# Editing a minibinder against a DUF2513 domain-containing protein

A loop phenylalanine is the most distinctive residue of this site on a DUF2513 domain-containing protein from Bacillota. Nonpolar side chains accompany it, and a separate, charged loop offers backbone hydrogen bonds.

Target sequence: MKLNPDCIRDILLAVEENTGYRKELQISRALPLPEQLQKYDFETVAYHAKQCIMAGLLVKGHPFLRVEIPIADLTPAGHDFLANIRADTNWNRVKQKAKSVGSESLSILIQIASQVITSMLTQLHGF

Starting 84-residue minibinder: EVIVIRDGDDLIVRFYDERVDKWYEARFKVDDANFGAKRIDDGTGYSTLVFQQYDAETNTAAVLIIYYEGDKPTSSIYMDAEVQ

Predicted complex (target, then binder):
Amino acid sequence: MKLNPDCIRDILLAVEENTGYRKELQISRALPLPEQLQKYDFETVAYHAKQCIMAGLLVKGHPFLRVEIPIADLTPAGHDFLANIRADTNWNRVKQKAKSVGSESLSILIQIASQVITSMLTQLHGF
Amino acid sequence: EVIVIRDGDDLIVRFYDERVDKWYEARFKVDDANFGAKRIDDGTGYSTLVFQQYDAETNTAAVLIIYYEGDKPTSSIYMDAEVQ
């Protein structure tokens, strides 16, 4: 499936809101999706959630009743990436830079998001 | 937001439903299966389905609550709760 960058950010936002101490998010065909994810079908959410887990952005949760995608939390890397892309202005810059280098892979989005924030900090200090 | 209490041979799942601003309880027997499901429906058009799986060795309960409007599931919450 082609990666949808906005689905990645929406998953991170949904996980942040729906996880905490002993509270986990169960993504399943049999359960309603979180509010942030209701614009996507289950297969799209499941694909992108698995990509986030494999990239080390999400902690895999404990399945209940054979739930397909249990998510326990954001990792520290997941929190850092979300912080970098939370604001629409930053996210739009990240996506634009990814397109300009011909790749919107999750690893490239993560690298560019860090560079966009570092560049902003350099501008504040380089006066 | 979800509280699990052991009262003798009973496991009580207490949860708050924001749609009706009310606390509900679902009471289950602690038995060999330590698993149960109950529907809570007081006729408001808002109902819930509560699942629990109790682990006596760790004194924890996996709790899944599915929120309904009529027959339509609209949201859910999952906790691996410490039993009080």
């Amino acid at each position: 499936m082609k990666l949808n960058p906005d689905c990645i950010r929406d998953i991170l936002l949904a996980v942040e809101e729906n996880t905490g101490y002993r509270k986990e998010l169960q993504i399943s065909r049999a359960l309603p999706l979180p509010e942030q994810l209701q614009k996507y079908d289950f297969e799209t959410v499941a694909y992108h959630a698995k990509q986030c887990i494999m990239a080390g952005l999400l902690v895999k949760g404990h399945p209940f009743l054979r739930v397909e995608i249990p998510i326990a939390d954001l990792t520290p890397a997941g929190h850092d990436f979300l912080a970098n892309i939370r604001a629409d202005t930053n996210w739009n810059r990240v996506k634009q830079k990814a397109k300009s280098v011909g790749s919107e892979s999750l690893s490239i989005l993560i690298q560019i998001a860090s560079q966009v924030i570092t560049s902003m900090l350099t501008q504040l200090h380089g006066f | 937001e979800v509280i699990v209490i052991r009262d003798g041979d009973d496991l009580i799942v207490r949860f708050y439903d924001e749609r009706v601003d009310k606390w509900y309880e679902a009471r289950f027997k602690v038995d060999d299966a330590n698993f149960g499901a109950k529907r809570i429906d007081d006729g408001t058009g808002y109902s819930t389905l509560v699942f629990q799986q109790y682990d006596a060795e760790t004194n924890t309960a996996a709790v899944l609550i599915i929120y309904y409007e009529g027959d339509k599931p609209t949201s859910s919450i999952y906790m691996d709760a410490e039993v009080q």

Initially, binder residues F51, Q53, A62, L64 and Y78 gather around target F64, while binder strand 7 pairs with the backbone of target R22 and E24. All structures and outcomes are computed predictions from a model's assessment of the interface, not measurements. Each design edits the parent sequence, the best one so far. Residues belong to the binder unless marked as the target's.

## K38E and T74I

K38 on strand 4 has no steady target contact, and T74 on strand 7 grazes target P32 and Q38. The pair is predicted to be harmless but is not adopted. Both replacements remain peripheral, which probably explains the indifference.

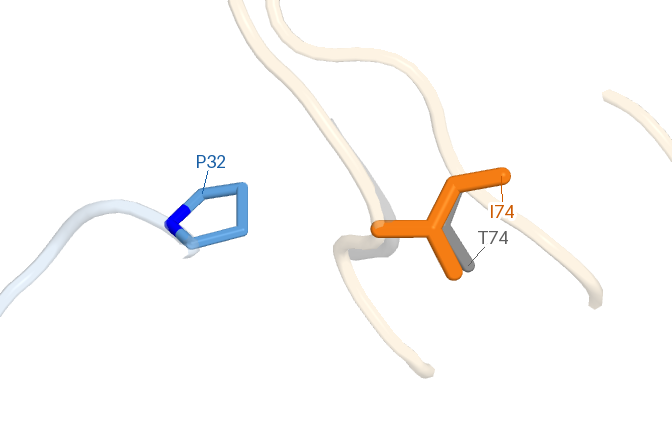
T74I beside target P32, with the old side chain gray, the new one orange and the target blue. Only one of the repeated predictions is pictured each time, with dashes for its possible hydrogen bonds; the description keeps to bonds found in a majority of the models.

## L64A

L64 on strand 6 rests against target L31 and F64. Alanine brings a large predicted loss. The model finds no reliable binding arrangement, suggesting that a methyl group cannot replace leucine's nonpolar bulk.

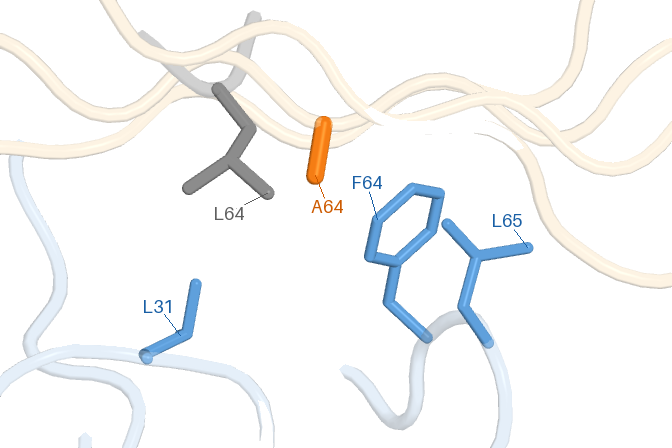
L64A with target L31, F64 and L65.

## F51Y and D80N

F51 on strand 5 contacts target F64 and L65, while D80 on strand 7 forms backbone hydrogen bonds and a salt bridge with target R22. The modelled interface holds steady, and the parent sequence stays. Y51 keeps the same neighbors and N80 keeps the backbone bonds, so this salt bridge appears dispensable.

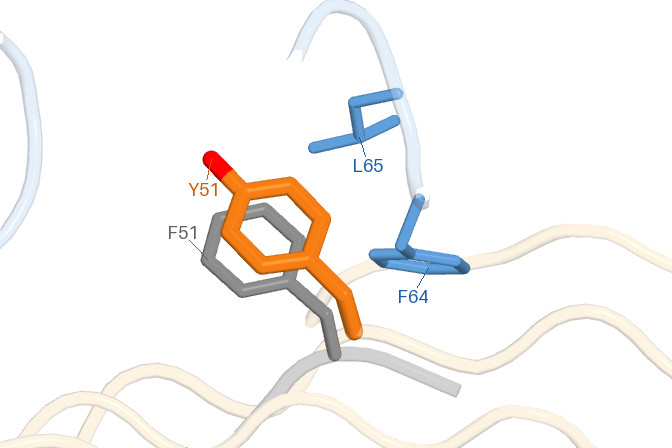
F51Y with target F64 and L65.

## Y78F and M79W

On strand 7, Y78 pairs with the backbone of target E24 and touches target E24, Q26 and F64, while M79 meets target K23. The modelled interface improves, and both edits are carried forward. F78 and D80 now also reach target H62, and W79 adds target R22. The broad indole may cover the long arginine and lysine side chains better, although this design does not separate the edits.

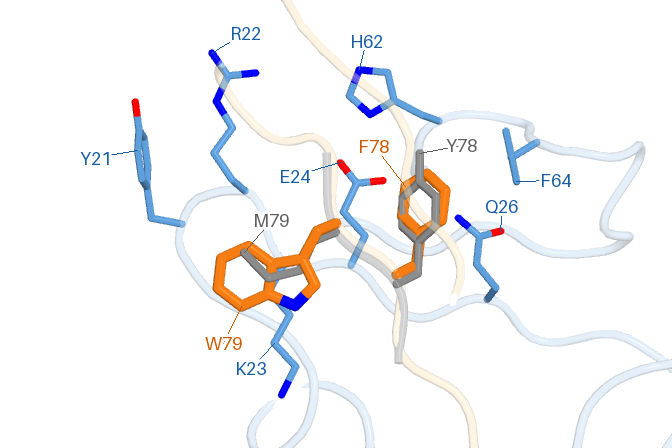
Y78F and M79W with target Y21, R22, K23, E24, Q26, H62 and F64.

## A62Q

A62 on strand 6 sits against target F64. The calculation disfavors glutamine. Q62 still touches that ring, but F78 and D80 lose their packing against target H62, perhaps because the longer, polar side chain crowds the loop.

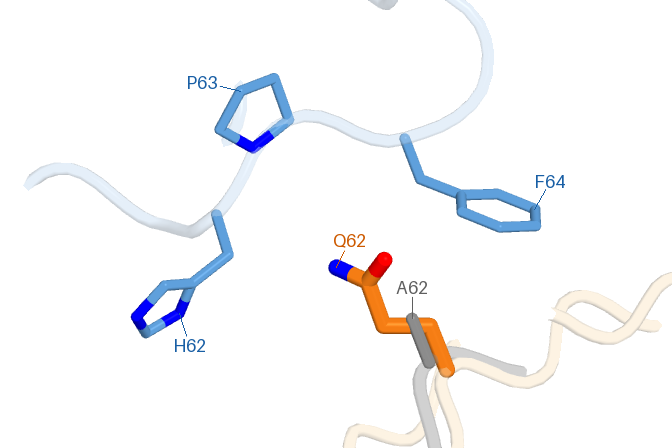
A62Q with target H62, P63 and F64.

## D80N and E82T

D80 and E82 both form salt bridges with target R22, and they hydrogen-bond to target H62 and Y21, respectively. The result is a predicted loss. N80 retains only backbone pairing, and T82 hydrogen-bonds to target R22. Since D80N is tolerated in an earlier design, the cost plausibly comes from E82T or from removing both charges together.

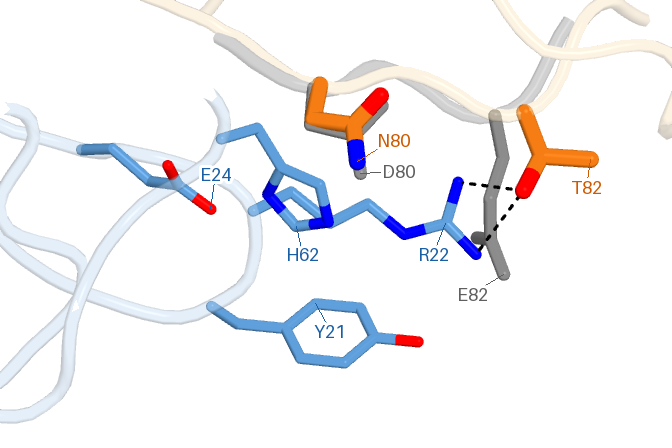
D80N and E82T with target Y21, R22, E24 and H62.

## P73A and F78V

P73 on strand 7 lies against target P32, and F78 spans target E24, Q26, H62 and F64. The modelled interface deteriorates sharply. A73 only skims target A30 and P32, and V78 misses target H62. Some contacts form elsewhere, but F51, L64 and W79 lose target L65, L31 and R22, respectively. The smaller side chains may shift how the binder sits.

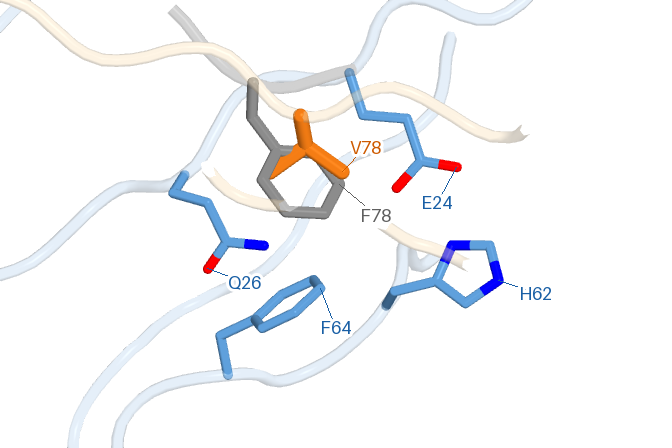
F78V with target E24, Q26, H62 and F64.

## F51Y and S75D

F51 touches target F64 and L65, whereas S75 on strand 7 only brushes target P32. Together the edits are predicted to be harmful. The contacts are unchanged and do not explain why. Earlier tolerance of F51Y, in another background, points tentatively to S75D.

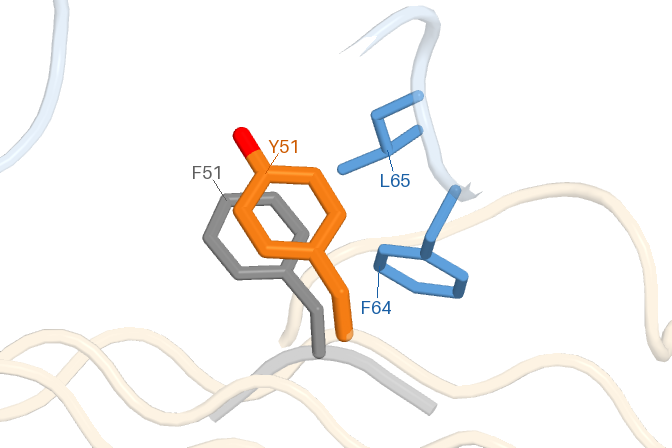
F51Y beside target F64 and L65.

## F51T and P73E

F51 covers target F64 and L65, and P73 meets target P32. This design is strongly disfavored by the calculation. The binder cannot be placed with confidence, possibly because separate nonpolar contacts become polar at once. Either edit could dominate.

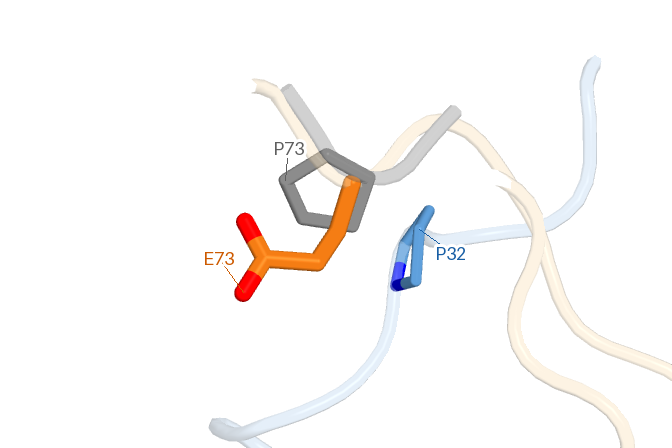
P73E near target P32, with the variant laid onto the earlier design's pose.

## F51I

The F51 ring lies against target F64 and L65. Isoleucine yields a predicted gain and enters the parent sequence. Its partners are the same, so the contacts alone give no explanation, though a branched aliphatic group may fit them more snugly.

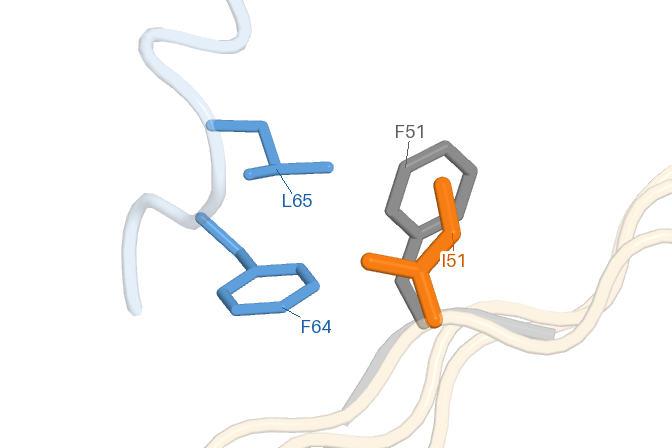
F51I with target F64 and L65.

## I77E and D80I

In this parent sequence, I77 on strand 7 has no persistent target contact. D80 pairs and forms a salt bridge with target R22, but lies near the like charge of target E24. The calculation favors the edits, and both are kept. I80 preserves the backbone bond and contacts target H62, E77 grazes target K23, and E82 loses its hydrogen bond to target Y21. Trading repulsion for nonpolar contact could explain the gain, but neither edit is isolated.

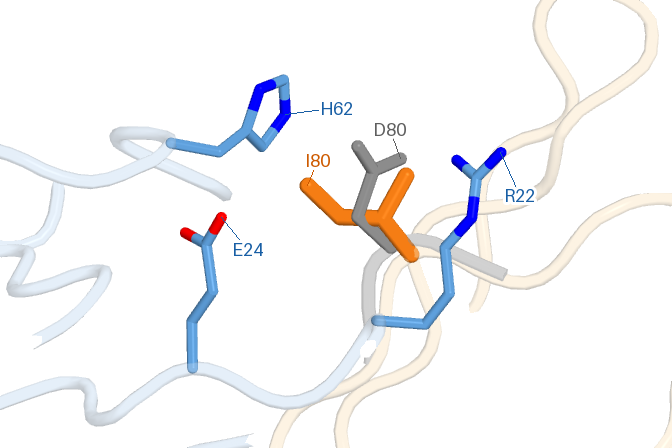
D80I with target R22, E24 and H62.

## W79M

W79 lies across target R22 and K23. Restoring methionine is predicted to be harmful. M79 reaches only target K23, supporting the inference that tryptophan's breadth contributes to the earlier gain.

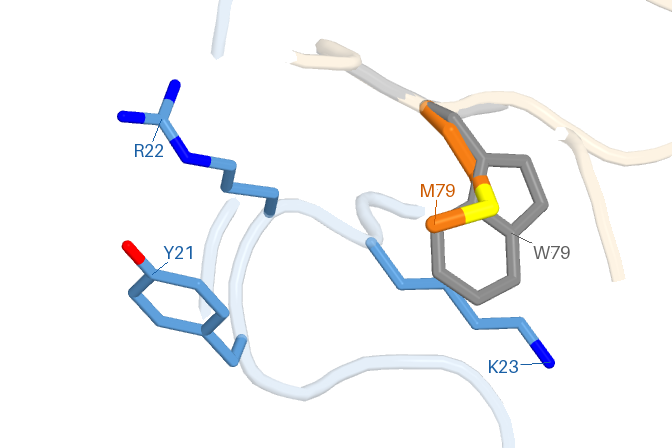
W79M with target Y21, R22 and K23.

## A62L and F78L

A62 touches target F64, as does F78, which also meets target E24, Q26 and H62. The modelled interface deteriorates. Contact with target H62 passes from position 78 to L62, and E77 gains a salt bridge to target K23. These additions apparently cannot offset the lost ring, the added bulk at 62, or both.

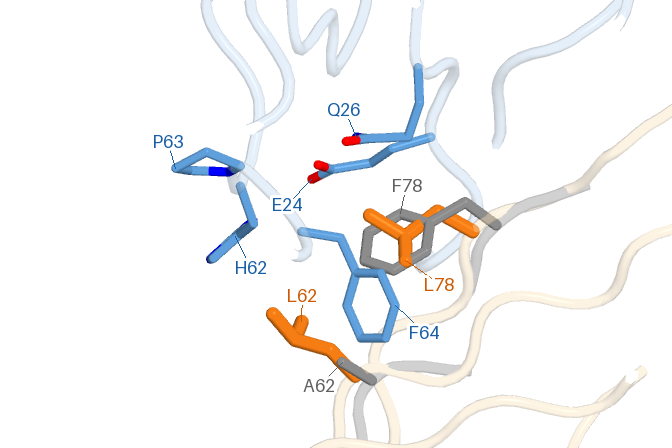
F78L and A62L with target E24, Q26, H62, P63 and F64.

## L64K and F78Y

L64 contacts target L31 and F64, while F78 touches target E24, Q26, H62 and F64. A large predicted loss follows. K64 hydrogen-bonds to target Q26 and the target F64 backbone, Y78 bonds to the target H62 backbone, and W79 loses target R22. Because the starting design accommodates Y78, a charge amid nonpolar neighbors at 64 is the likelier cause.

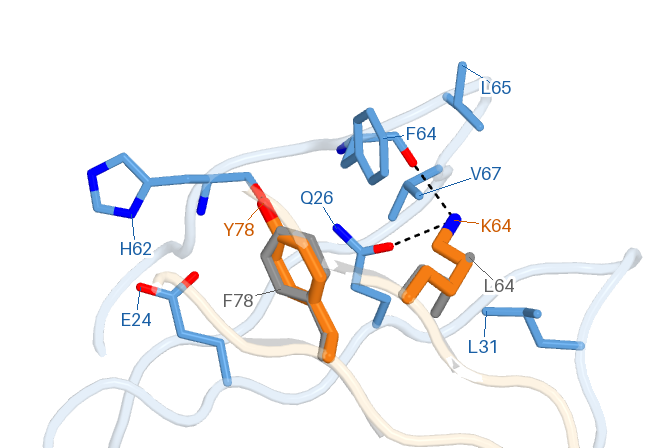
F78Y and L64K with target E24, Q26, L31, H62, F64, L65 and V67.

## W79Y and E82A

W79 covers target R22 and K23, and E82 forms a salt bridge with that arginine. The pair is disfavored by the calculation. Y79 keeps only target K23, A82 scarcely reaches target R22, and F78 loses target H62. Reduced contact with the arginine probably outweighs a new salt bridge from E77 to target K23.

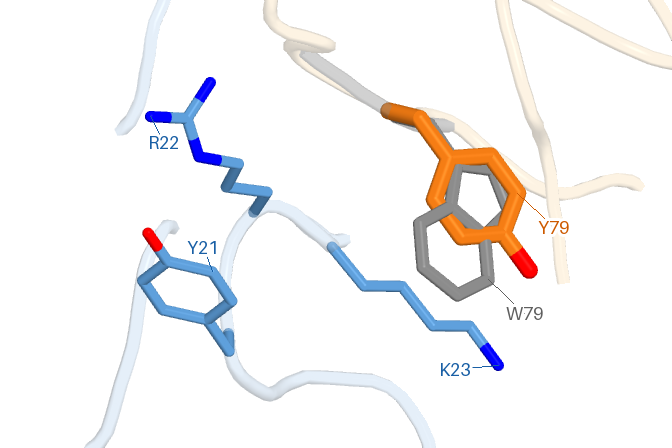
W79Y with target Y21, R22 and K23.

## L64E

L64 nestles against target L31 and F64. Glutamate is predicted to be very harmful. E64 touches the same residues, so the likely cost is shielding a carboxylate from water.

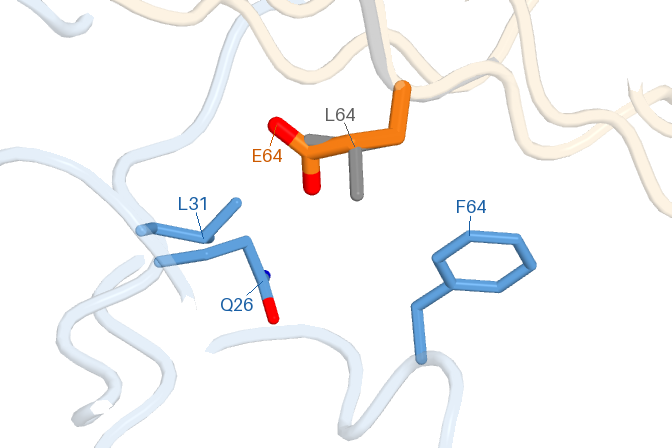
L64E with target Q26, L31 and F64.

## E82D

E82 lies along target R22 and forms a salt bridge with it. The edit is predicted to be harmless, and the parent sequence is retained. D82 gives up the packing but keeps the bridge, suggesting that charge matters more than length.

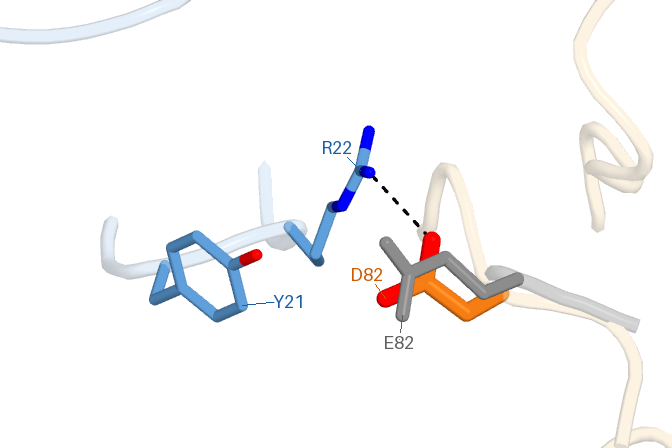
E82D with target Y21 and R22.

## A62V and L64N

A62 and L64 both meet target F64, and L64 also touches target L31. The modelled interface deteriorates greatly. Both replacements still contact target F64, but N64 loses target L31, W79 loses target R22, and I80 picks up target E24. A short, polar residue at 64 fits the other losses there, although V62 may contribute.

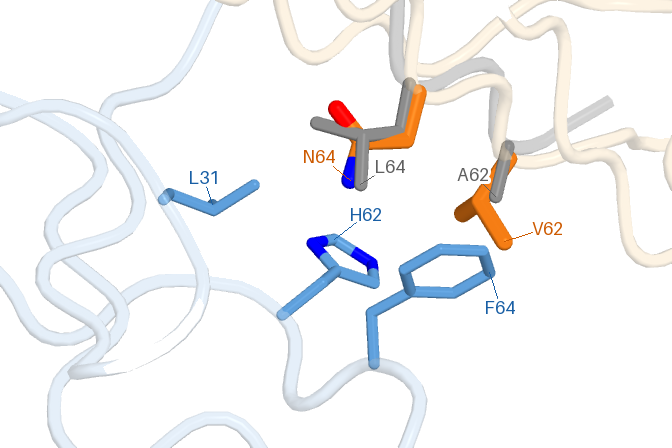
L64N and A62V with target L31, H62 and F64.

## The design with F51I, I77E, Y78F, M79W and D80I

The best design overall: EVIVIRDGDDLIVRFYDERVDKWYEARFKVDDANFGAKRIDDGTGYSTLVIQQYDAETNTAAVLIIYYEGDKPTSSEFWIAEVQ

It shows a large predicted gain over the start, and its interface is modelled with confidence.

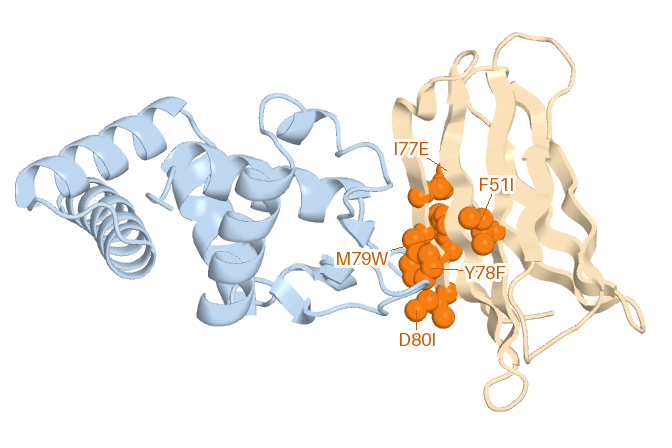
The final complex, with the target pale blue, the binder pale orange and the side chains that differ from the start as orange spheres.

## What the target wants from a binder

The predictions favor a largely nonpolar surface around target F64, L65 and L31. Binder L64 is the clearest requirement, with isoleucine preferred at 51 and small alanine at 62. F35, Q53 and I66 add untested contacts, and P73 meets target P32.

Along strand 7, the calculation favors backbone pairing with target R22 and E24, and tryptophan at 79 across target R22 and K23. Evidence mostly from paired edits supports an aromatic ring at 78, isoleucine at 80 beside target H62, and either acidic residue at 82 for target R22.

The predictions argue against shrinking binder position 64 or making it polar or charged, enlarging 62, and giving up the side-chain contacts with target R22. In these models, new hydrogen bonds and salt bridges do not rescue designs that disturb the nonpolar fit.